The surface this nanobody covers is built mostly from loops, with a little strand, and mixes hydrophobic side chains with acidic ones. It belongs to a ThiS family protein from Syntrophorhabdus sp. PtaU1.Bin050. Every structure and binding effect described here, however plausible, is computed rather than measured.

The target sequence is: MQIKIRPNIEVPEIPQAIELDEGACLRDALLVVTPQLVDAKTGKYRDDPDIWEVTLNGISIYALPKGLETRMKEGDAIGMELILISGG

The starting nanobody is: QVQLVESGGGLVQAGGSLRLSCAASGFTTDDLIVYWYRQAPGKEREWVAAISTGTGYTRYADSVKGRFTISRDNAKNTVYLQMNSLKPEDTAVYYCNVLELISSTKGERYWGQGTQVTVSA

Predicted structure:
Amino acid sequence: MQIKIRPNIEVPEIPQAIELDEGACLRDALLVVTPQLVDAKTGKYRDDPDIWEVTLNGISIYALPKGLETRMKEGDAIGMELILISGG
Amino acid sequence: QVQLVESGGGLVQAGGSLRLSCAASGFTTDDLIVYWYRQAPGKEREWVAAISTGTGYTRYADSVKGRFTISRDNAKNTVYLQMNSLKPEDTAVYYCNVLELISSTKGERYWGQGTQVTVSA
């Protein structure tokens, strides 16, 4: 299934789309897109200056009932906002 | 041609200080986010500090807060990392990294080659 990635700043290390297997969760997607930001064992954000605020279809990951375990669907959009450039 | 040159690494005793420099040139804009990362042998690269040259906003990893200071010389394209109260755990290769903000929606990322910092007990 194809997942769209929508960063507020396009950077070479972040793709505009990824392909995931059926049954993949948001953690799986983030491990592909930003492996340095997500601890693979715990599924939590690492302390990183490129703190991308992450949303799934416009909903903050902290507001998702299942968090990073949320099942992905074809055409889902992962939003990413690099907060350091917004002036704090 | 973009160039990043790190310097200032070396051997220092625990409790000592070092100042790293990242000299940046060849950028098409002066709107940069400059980062320091470090990588110890057998470990993943980790972020240390960041500064926005446009806003002056700074951030630090928890492990270095109160000991390290990132700064920029306004007259030069040089960013500094002042490292005080150094510990053996700070031993690593330190890398300069730049995100150049080309436009409101696009950035380009560049890495330096690194400078070794070794802190002896």

Residues are numbered sequentially along each chain, not by an antibody scheme. Each round makes replacements in the parent, the best nanobody so far, and is compared with it.

At the outset, the binder's CDR3 runs beside target residues 9 to 13, with T105 and G107 hydrogen bonding backbone to backbone with target E10. Binder R109 forms salt bridges to target E13 and D50, while binder I33 rests on target L84 and I85.

What happens when we make G107E in CDR3? The variant ranks lower. The glycine bonded to the backbone of target E10, and with glutamate the model cannot place the binder reliably. A side chain may crowd that close approach, and a negative one may also be repelled by this acidic loop.

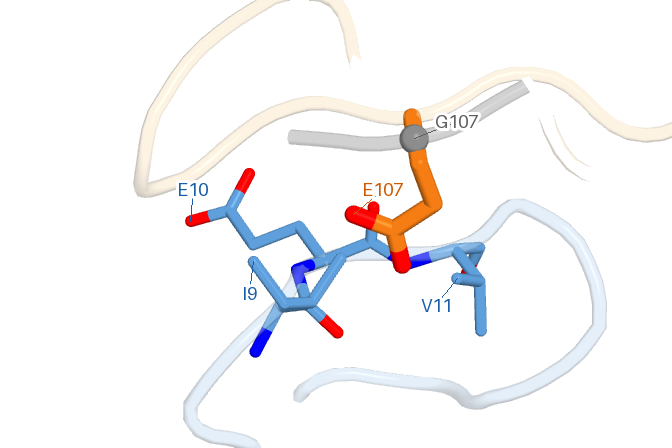
G107E is overlaid on the parent's pose near target I9, E10 and V11, with the old side chain gray, the new one orange and target residues blue. In every panel, a dashed line is a polar contact in that particular model; some don't hold up in repeat predictions, and the text doesn't count them.

How does I33E fare together with K106W? The pair is predicted to weaken binding. Binder I33 in CDR1 lay against target L84 and I85, while K106 in CDR3 only brushed target I9 and E10. No dependable pose emerges. A charge against hydrophobic partners is a plausible cost, though the tryptophan could also contribute.

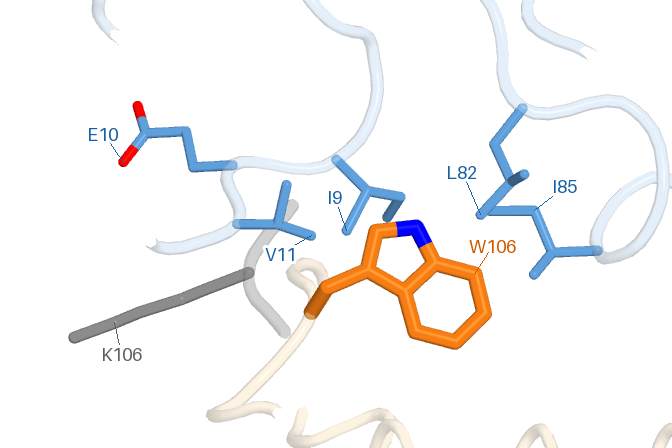
K106W is overlaid on the parent's pose near target I9, E10 and V11.

Suppose we combine I33V, R59P, S104M and K106R? Binding is predicted to suffer, and the placement becomes uncertain. Valine shortens the hydrophobic side chain at binder position 33, and proline removes the CDR2 arginine that leaned on target I51 and L84. Binder S104 and K106 had only glancing contacts, but no single replacement can be blamed.

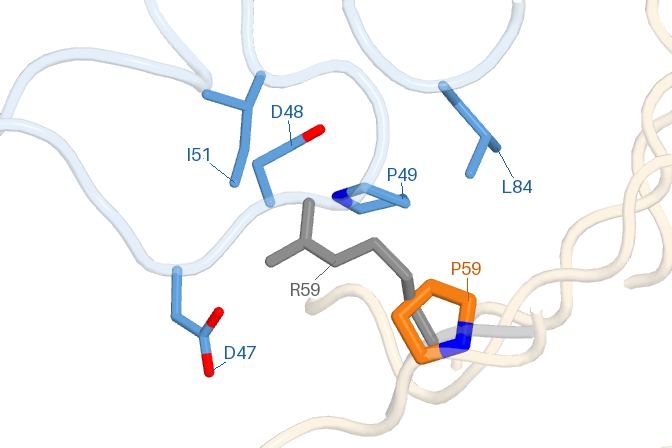
R59P is overlaid on the parent's pose near target I51 and L84.

What about Y57W with R59E, both in CDR2? This is expected to reduce affinity. Binder Y57 grazed target L84 and G88, R59 lay on target I51 and L84, and the variant has no trustworthy pose. Glutamate may be unwelcome so near target D47 and D48, although its effect is not separated from the tryptophan's.

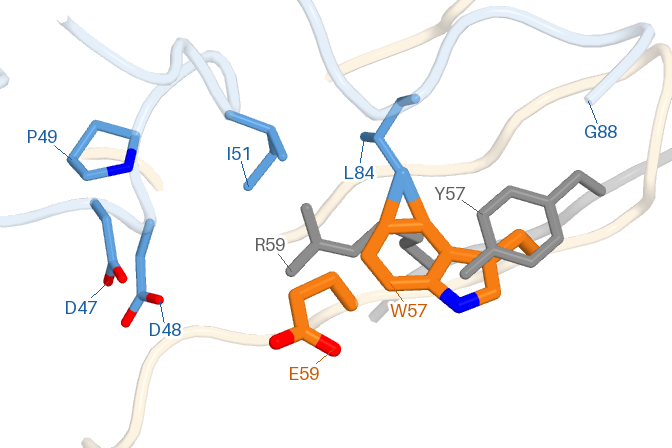
R59E and Y57W are shown with target D47, D48, I51, L84 and G88.

What does G107T do on its own? It ranks below the parent, with no clear binding geometry. Threonine is uncharged, so charge repulsion cannot explain both this result and G107E. Pairing with target E10 more likely needs the compactness or backbone freedom of glycine.

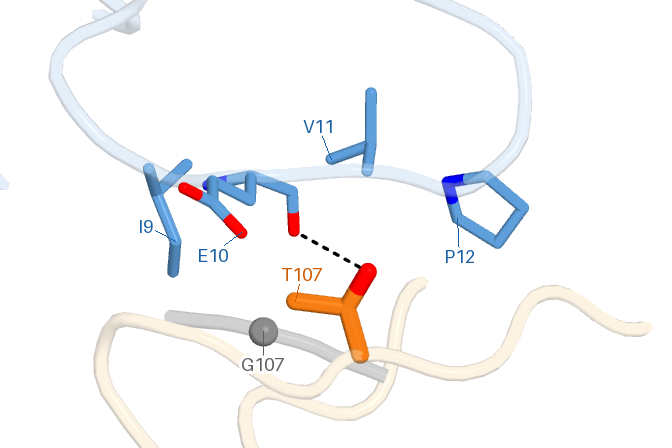
G107T is shown with target I9, E10, V11 and P12.

And if the only replacement is Y57H? Predicted binding is essentially unchanged, so the parent stays. Histidine skims the target's tail, at L84 and G87, much as tyrosine did. Binder W47 gains contact with target D50, while binder Y35 loses its hold on target P49 and D50, and binder R59 leaves target I51.

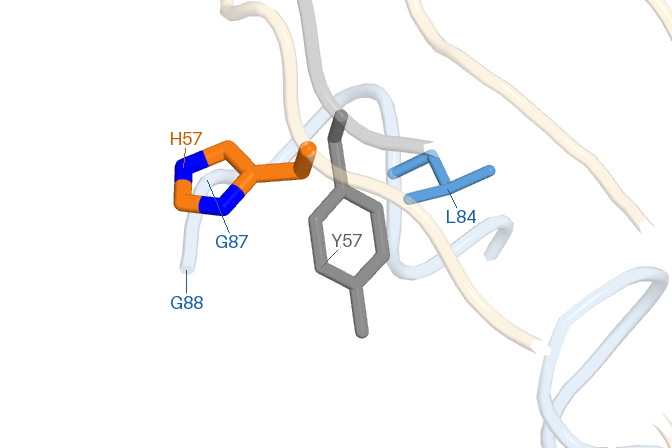
Y57H is shown with target L84, G87 and G88.

Where does V34T with Y57N take us? The design ranks higher and becomes the parent. Binder position 34 in CDR1 has no consistent target contact before or after, and N57 only brushes target L84, G87 and G88. Framework D62 is no longer close to target D47, which may ease repulsion, but the contacts do not show which replacement helps.

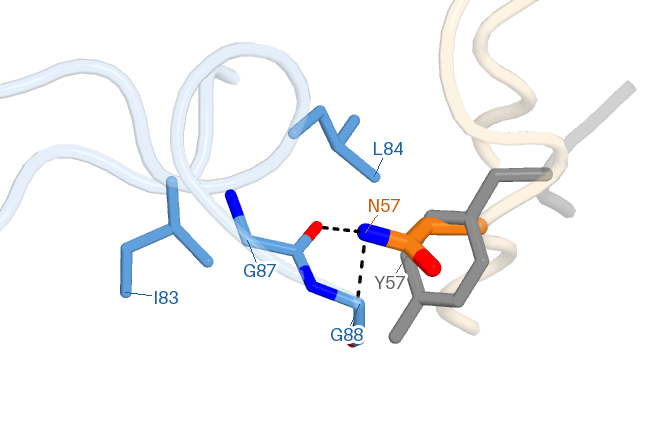
Y57N is shown with target I83, L84, G87 and G88.

What do you expect from I33L, L101V, K106I and R109F together? They are predicted to impair binding severely. In the parent, binder I33 sat on target L82, L84 and I85, binder L101 and K106 touched lightly around target I9, and binder R109 paired with target E13. The variant cannot be placed with confidence, and the cause could lie at any of these positions.

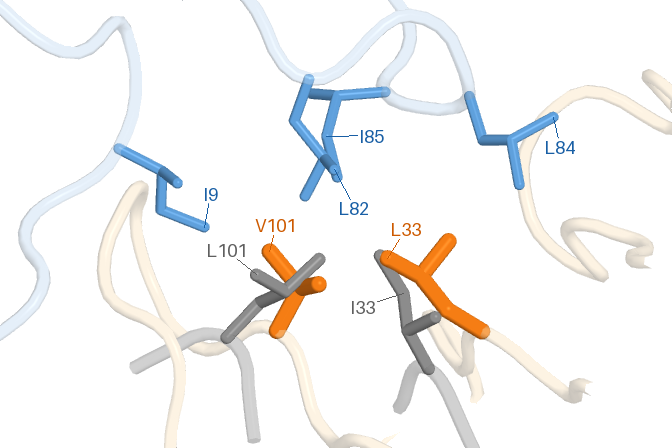
I33L and L101V are shown with target I9, L82, L84 and I85.

How about A50M, S52L, T58K and R109H? This set ranks far lower and leaves the pose unresolved. The small CDR2 residues A50, S52 and T58 each grazed target L84, so larger ones may not fit. Histidine at binder position 109 probably also gives up the salt bridge to target E13.

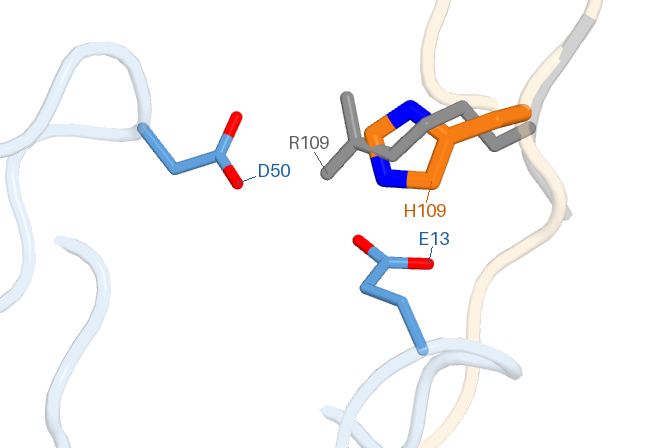
R109H is overlaid on the parent's pose near target E13 and D50.

What follows from S52G with L99P? Affinity is expected to fall sharply, and no convincing complex forms in the model. Binder S52 had little contact with target L84, but L99 in CDR3 rested on target V11. Proline could remove that packing and distort the loop's base, while glycine could loosen CDR2.

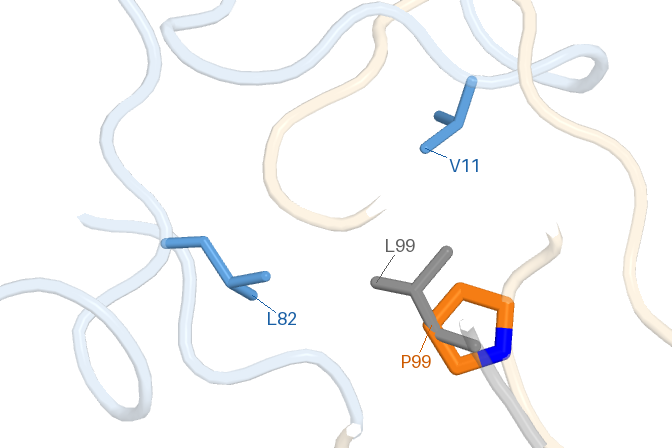
L99P is overlaid on the parent's pose near target V11 and L82.

What if Y35P, R59H, G107S and R109L arrive together? The prediction is much weaker binding, without a settled pose. Binder Y35 and R59 lightly touched target L82 and I51, respectively, while binder G107 bonded to target E10 and binder R109 to target E13. Losing the glycine was costly alone, and proline may disrupt the strand around position 35.

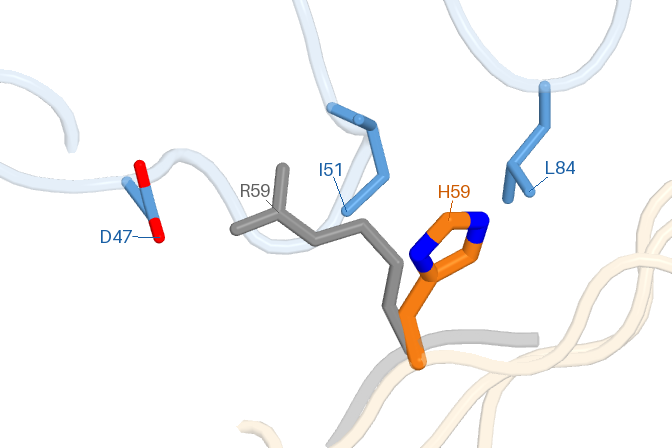
R59H is overlaid on the parent's pose near target D47, I51 and L84.

What does R109F do by itself? It is predicted to strengthen binding, and it is carried forward. The salt bridge to target E13 gives way to an aromatic ring against target V11, I51 and L82. Binder Y35 now contacts target I83 and hydrogen bonds to its backbone, and binder W47 shifts from target P49 to D50. Covering this hydrophobic patch appears to be worth more than the charge pair. The earlier set containing R109F therefore probably suffered from its other replacements, or from their combination.

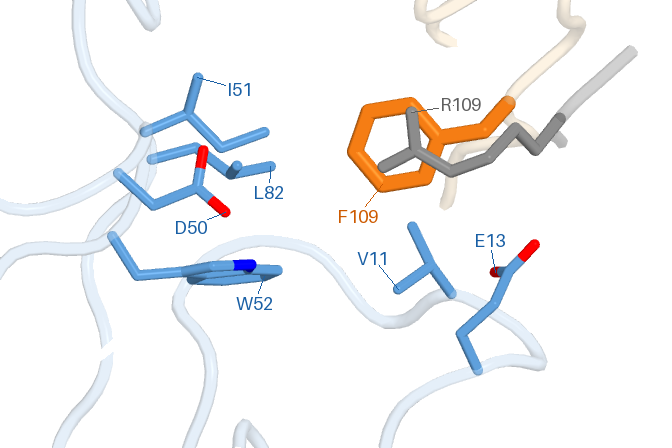
R109F is shown with target V11, E13, D50, I51, W52 and L82.

How does this parent respond to Y35F, R59A, L99V and G107P? The variant ranks far below it and has no reliable placement. Binder Y35 loses the hydroxyl available to bond with target I83, binder R59 can no longer form its salt bridge to target E53, and the lightly engaged L99 shrinks. Proline at 107 also lacks a backbone NH, which may spoil the pairing with target E10.

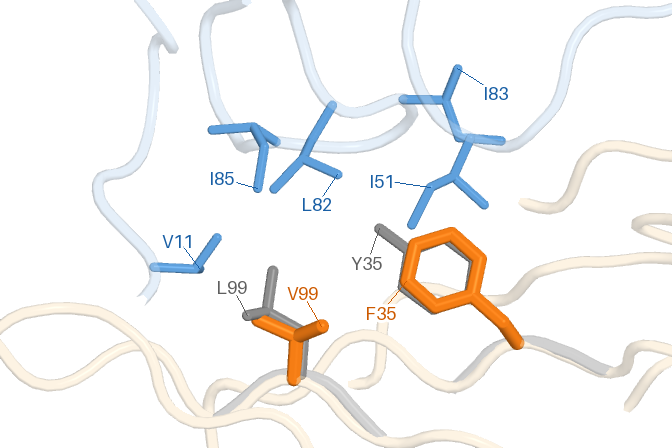
Y35F and L99V are overlaid on the parent's pose near target V11, I51, L82, I83 and I85.

Where do T29S, Y35F, G54T and E108F leave us? They are expected to enhance affinity, and all enter the parent. Binder F35 gives up the hydrogen bond but lies against target I51, L82 and I83. In CDR3, F108 settles on target P12, whereas the glutamate only grazed target V11. Binder L99 gains packing on target L82, and framework Y37 leaves target D50. Binder positions 29 and 54 make no lasting contact, so extra hydrophobic packing is a likely explanation, though no replacement is isolated.

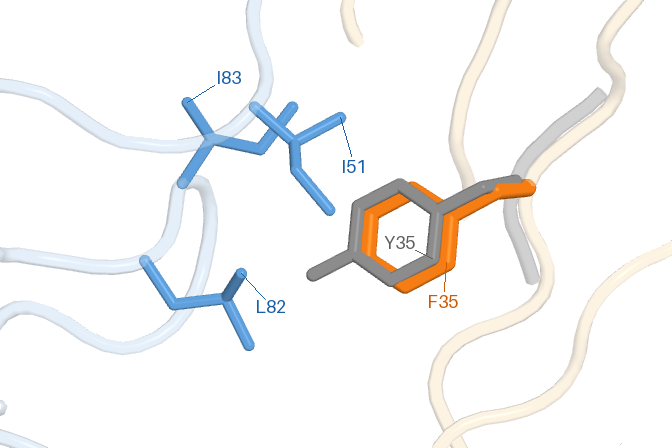
Y35F is shown with target I51, L82 and I83.

What comes of R59D, T105W, K106M and G107Q? Predicted binding is greatly impaired, and the model finds no secure pose. Aspartate puts a negative charge where binder R59 paired with target E53 and lay on target I83 and L84. The other replacements remodel the CDR3 stretch that bonded to target E10, including its sensitive glycine.

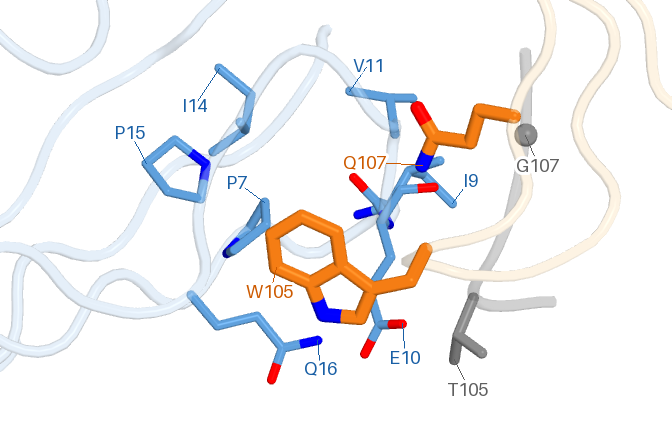
T105W and G107Q are overlaid on the parent's pose near target I9, E10 and V11.

What if F35Y and F109R restore the starting residues at those positions? The design ranks much lower. Binder R109 regains the salt bridge to target E13 but loses the ring's packing on target V11, I51 and W52, and binder Y35 keeps only target I51. Binder W47 leaves target I83, and binder R59 parts from target E53. Since tyrosine sat well alongside F109 earlier, position 109 is the likelier cause.

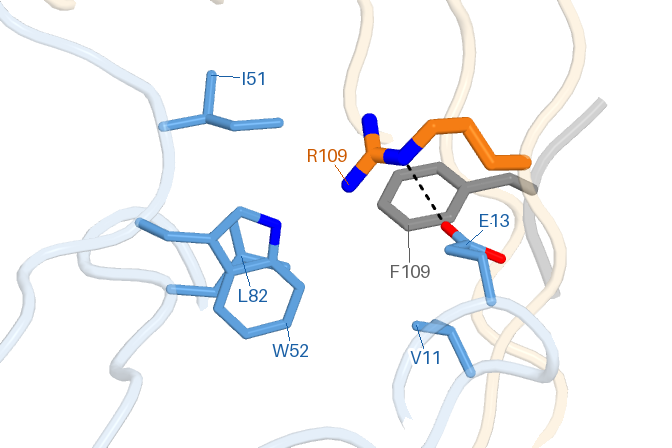
F109R is shown with target V11, E13, I51, W52 and L82.

How do A50K and T58M in CDR2 compare with the parent? They are predicted to weaken binding substantially. The binder shifts, with K50 only skimming target D50, I51 and I83, and M58 losing the threonine's light touch on target L84. Binder F35 and W47 come off target I83, and the salt bridge from binder R59 to target E53 breaks. A long side chain in place of alanine may wedge the surfaces apart, though the methionine is not tested alone.

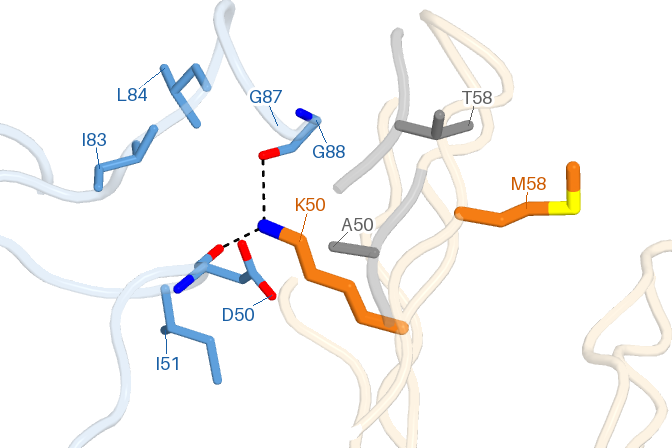
A50K and T58M are shown with target D50, I51, I83 and L84.

The best design overall carries T29S, V34T, Y35F, G54T, Y57N, E108F and R109F. It ranks far higher than the start, and its predicted interface is of moderate confidence.

Its sequence is: QVQLVESGGGLVQAGGSLRLSCAASGFTSDDLITFWYRQAPGKEREWVAAISTTTGNTRYADSVKGRFTISRDNAKNTVYLQMNSLKPEDTAVYYCNVLELISSTKGFFYWGQGTQVTVSA

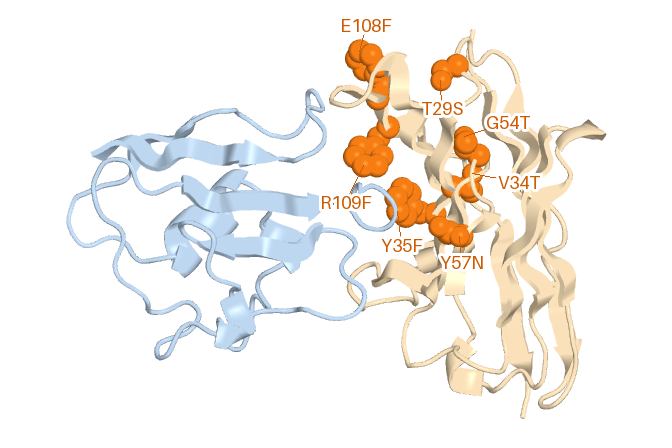
The final complex is shown with the target pale blue, the binder pale orange and the side chains that differ from the start as orange spheres.

So what does this target want? The predictions favor hydrophobic cover, most clearly phenylalanine at binder position 109 against target V11, I51 and W52. Aromatic binder residues F35, Y37 and W47 gather around target I51, and binder F108 meets target P12. Binder I33, L99 and L101 supply aliphatic packing across target L82, L84, I85 and I9.

They also favor keeping the backbone pairing of binder T105 and G107 with target E10, with glycine at 107, and keeping binder R59 opposite target E53. On weaker evidence from combined replacements, they discourage bulk at binder position 50, acids at 33 or 59, and proline at the interface. Although the target is rich in acidic residues, the predictions advise against trading the ring at 109 for a salt bridge.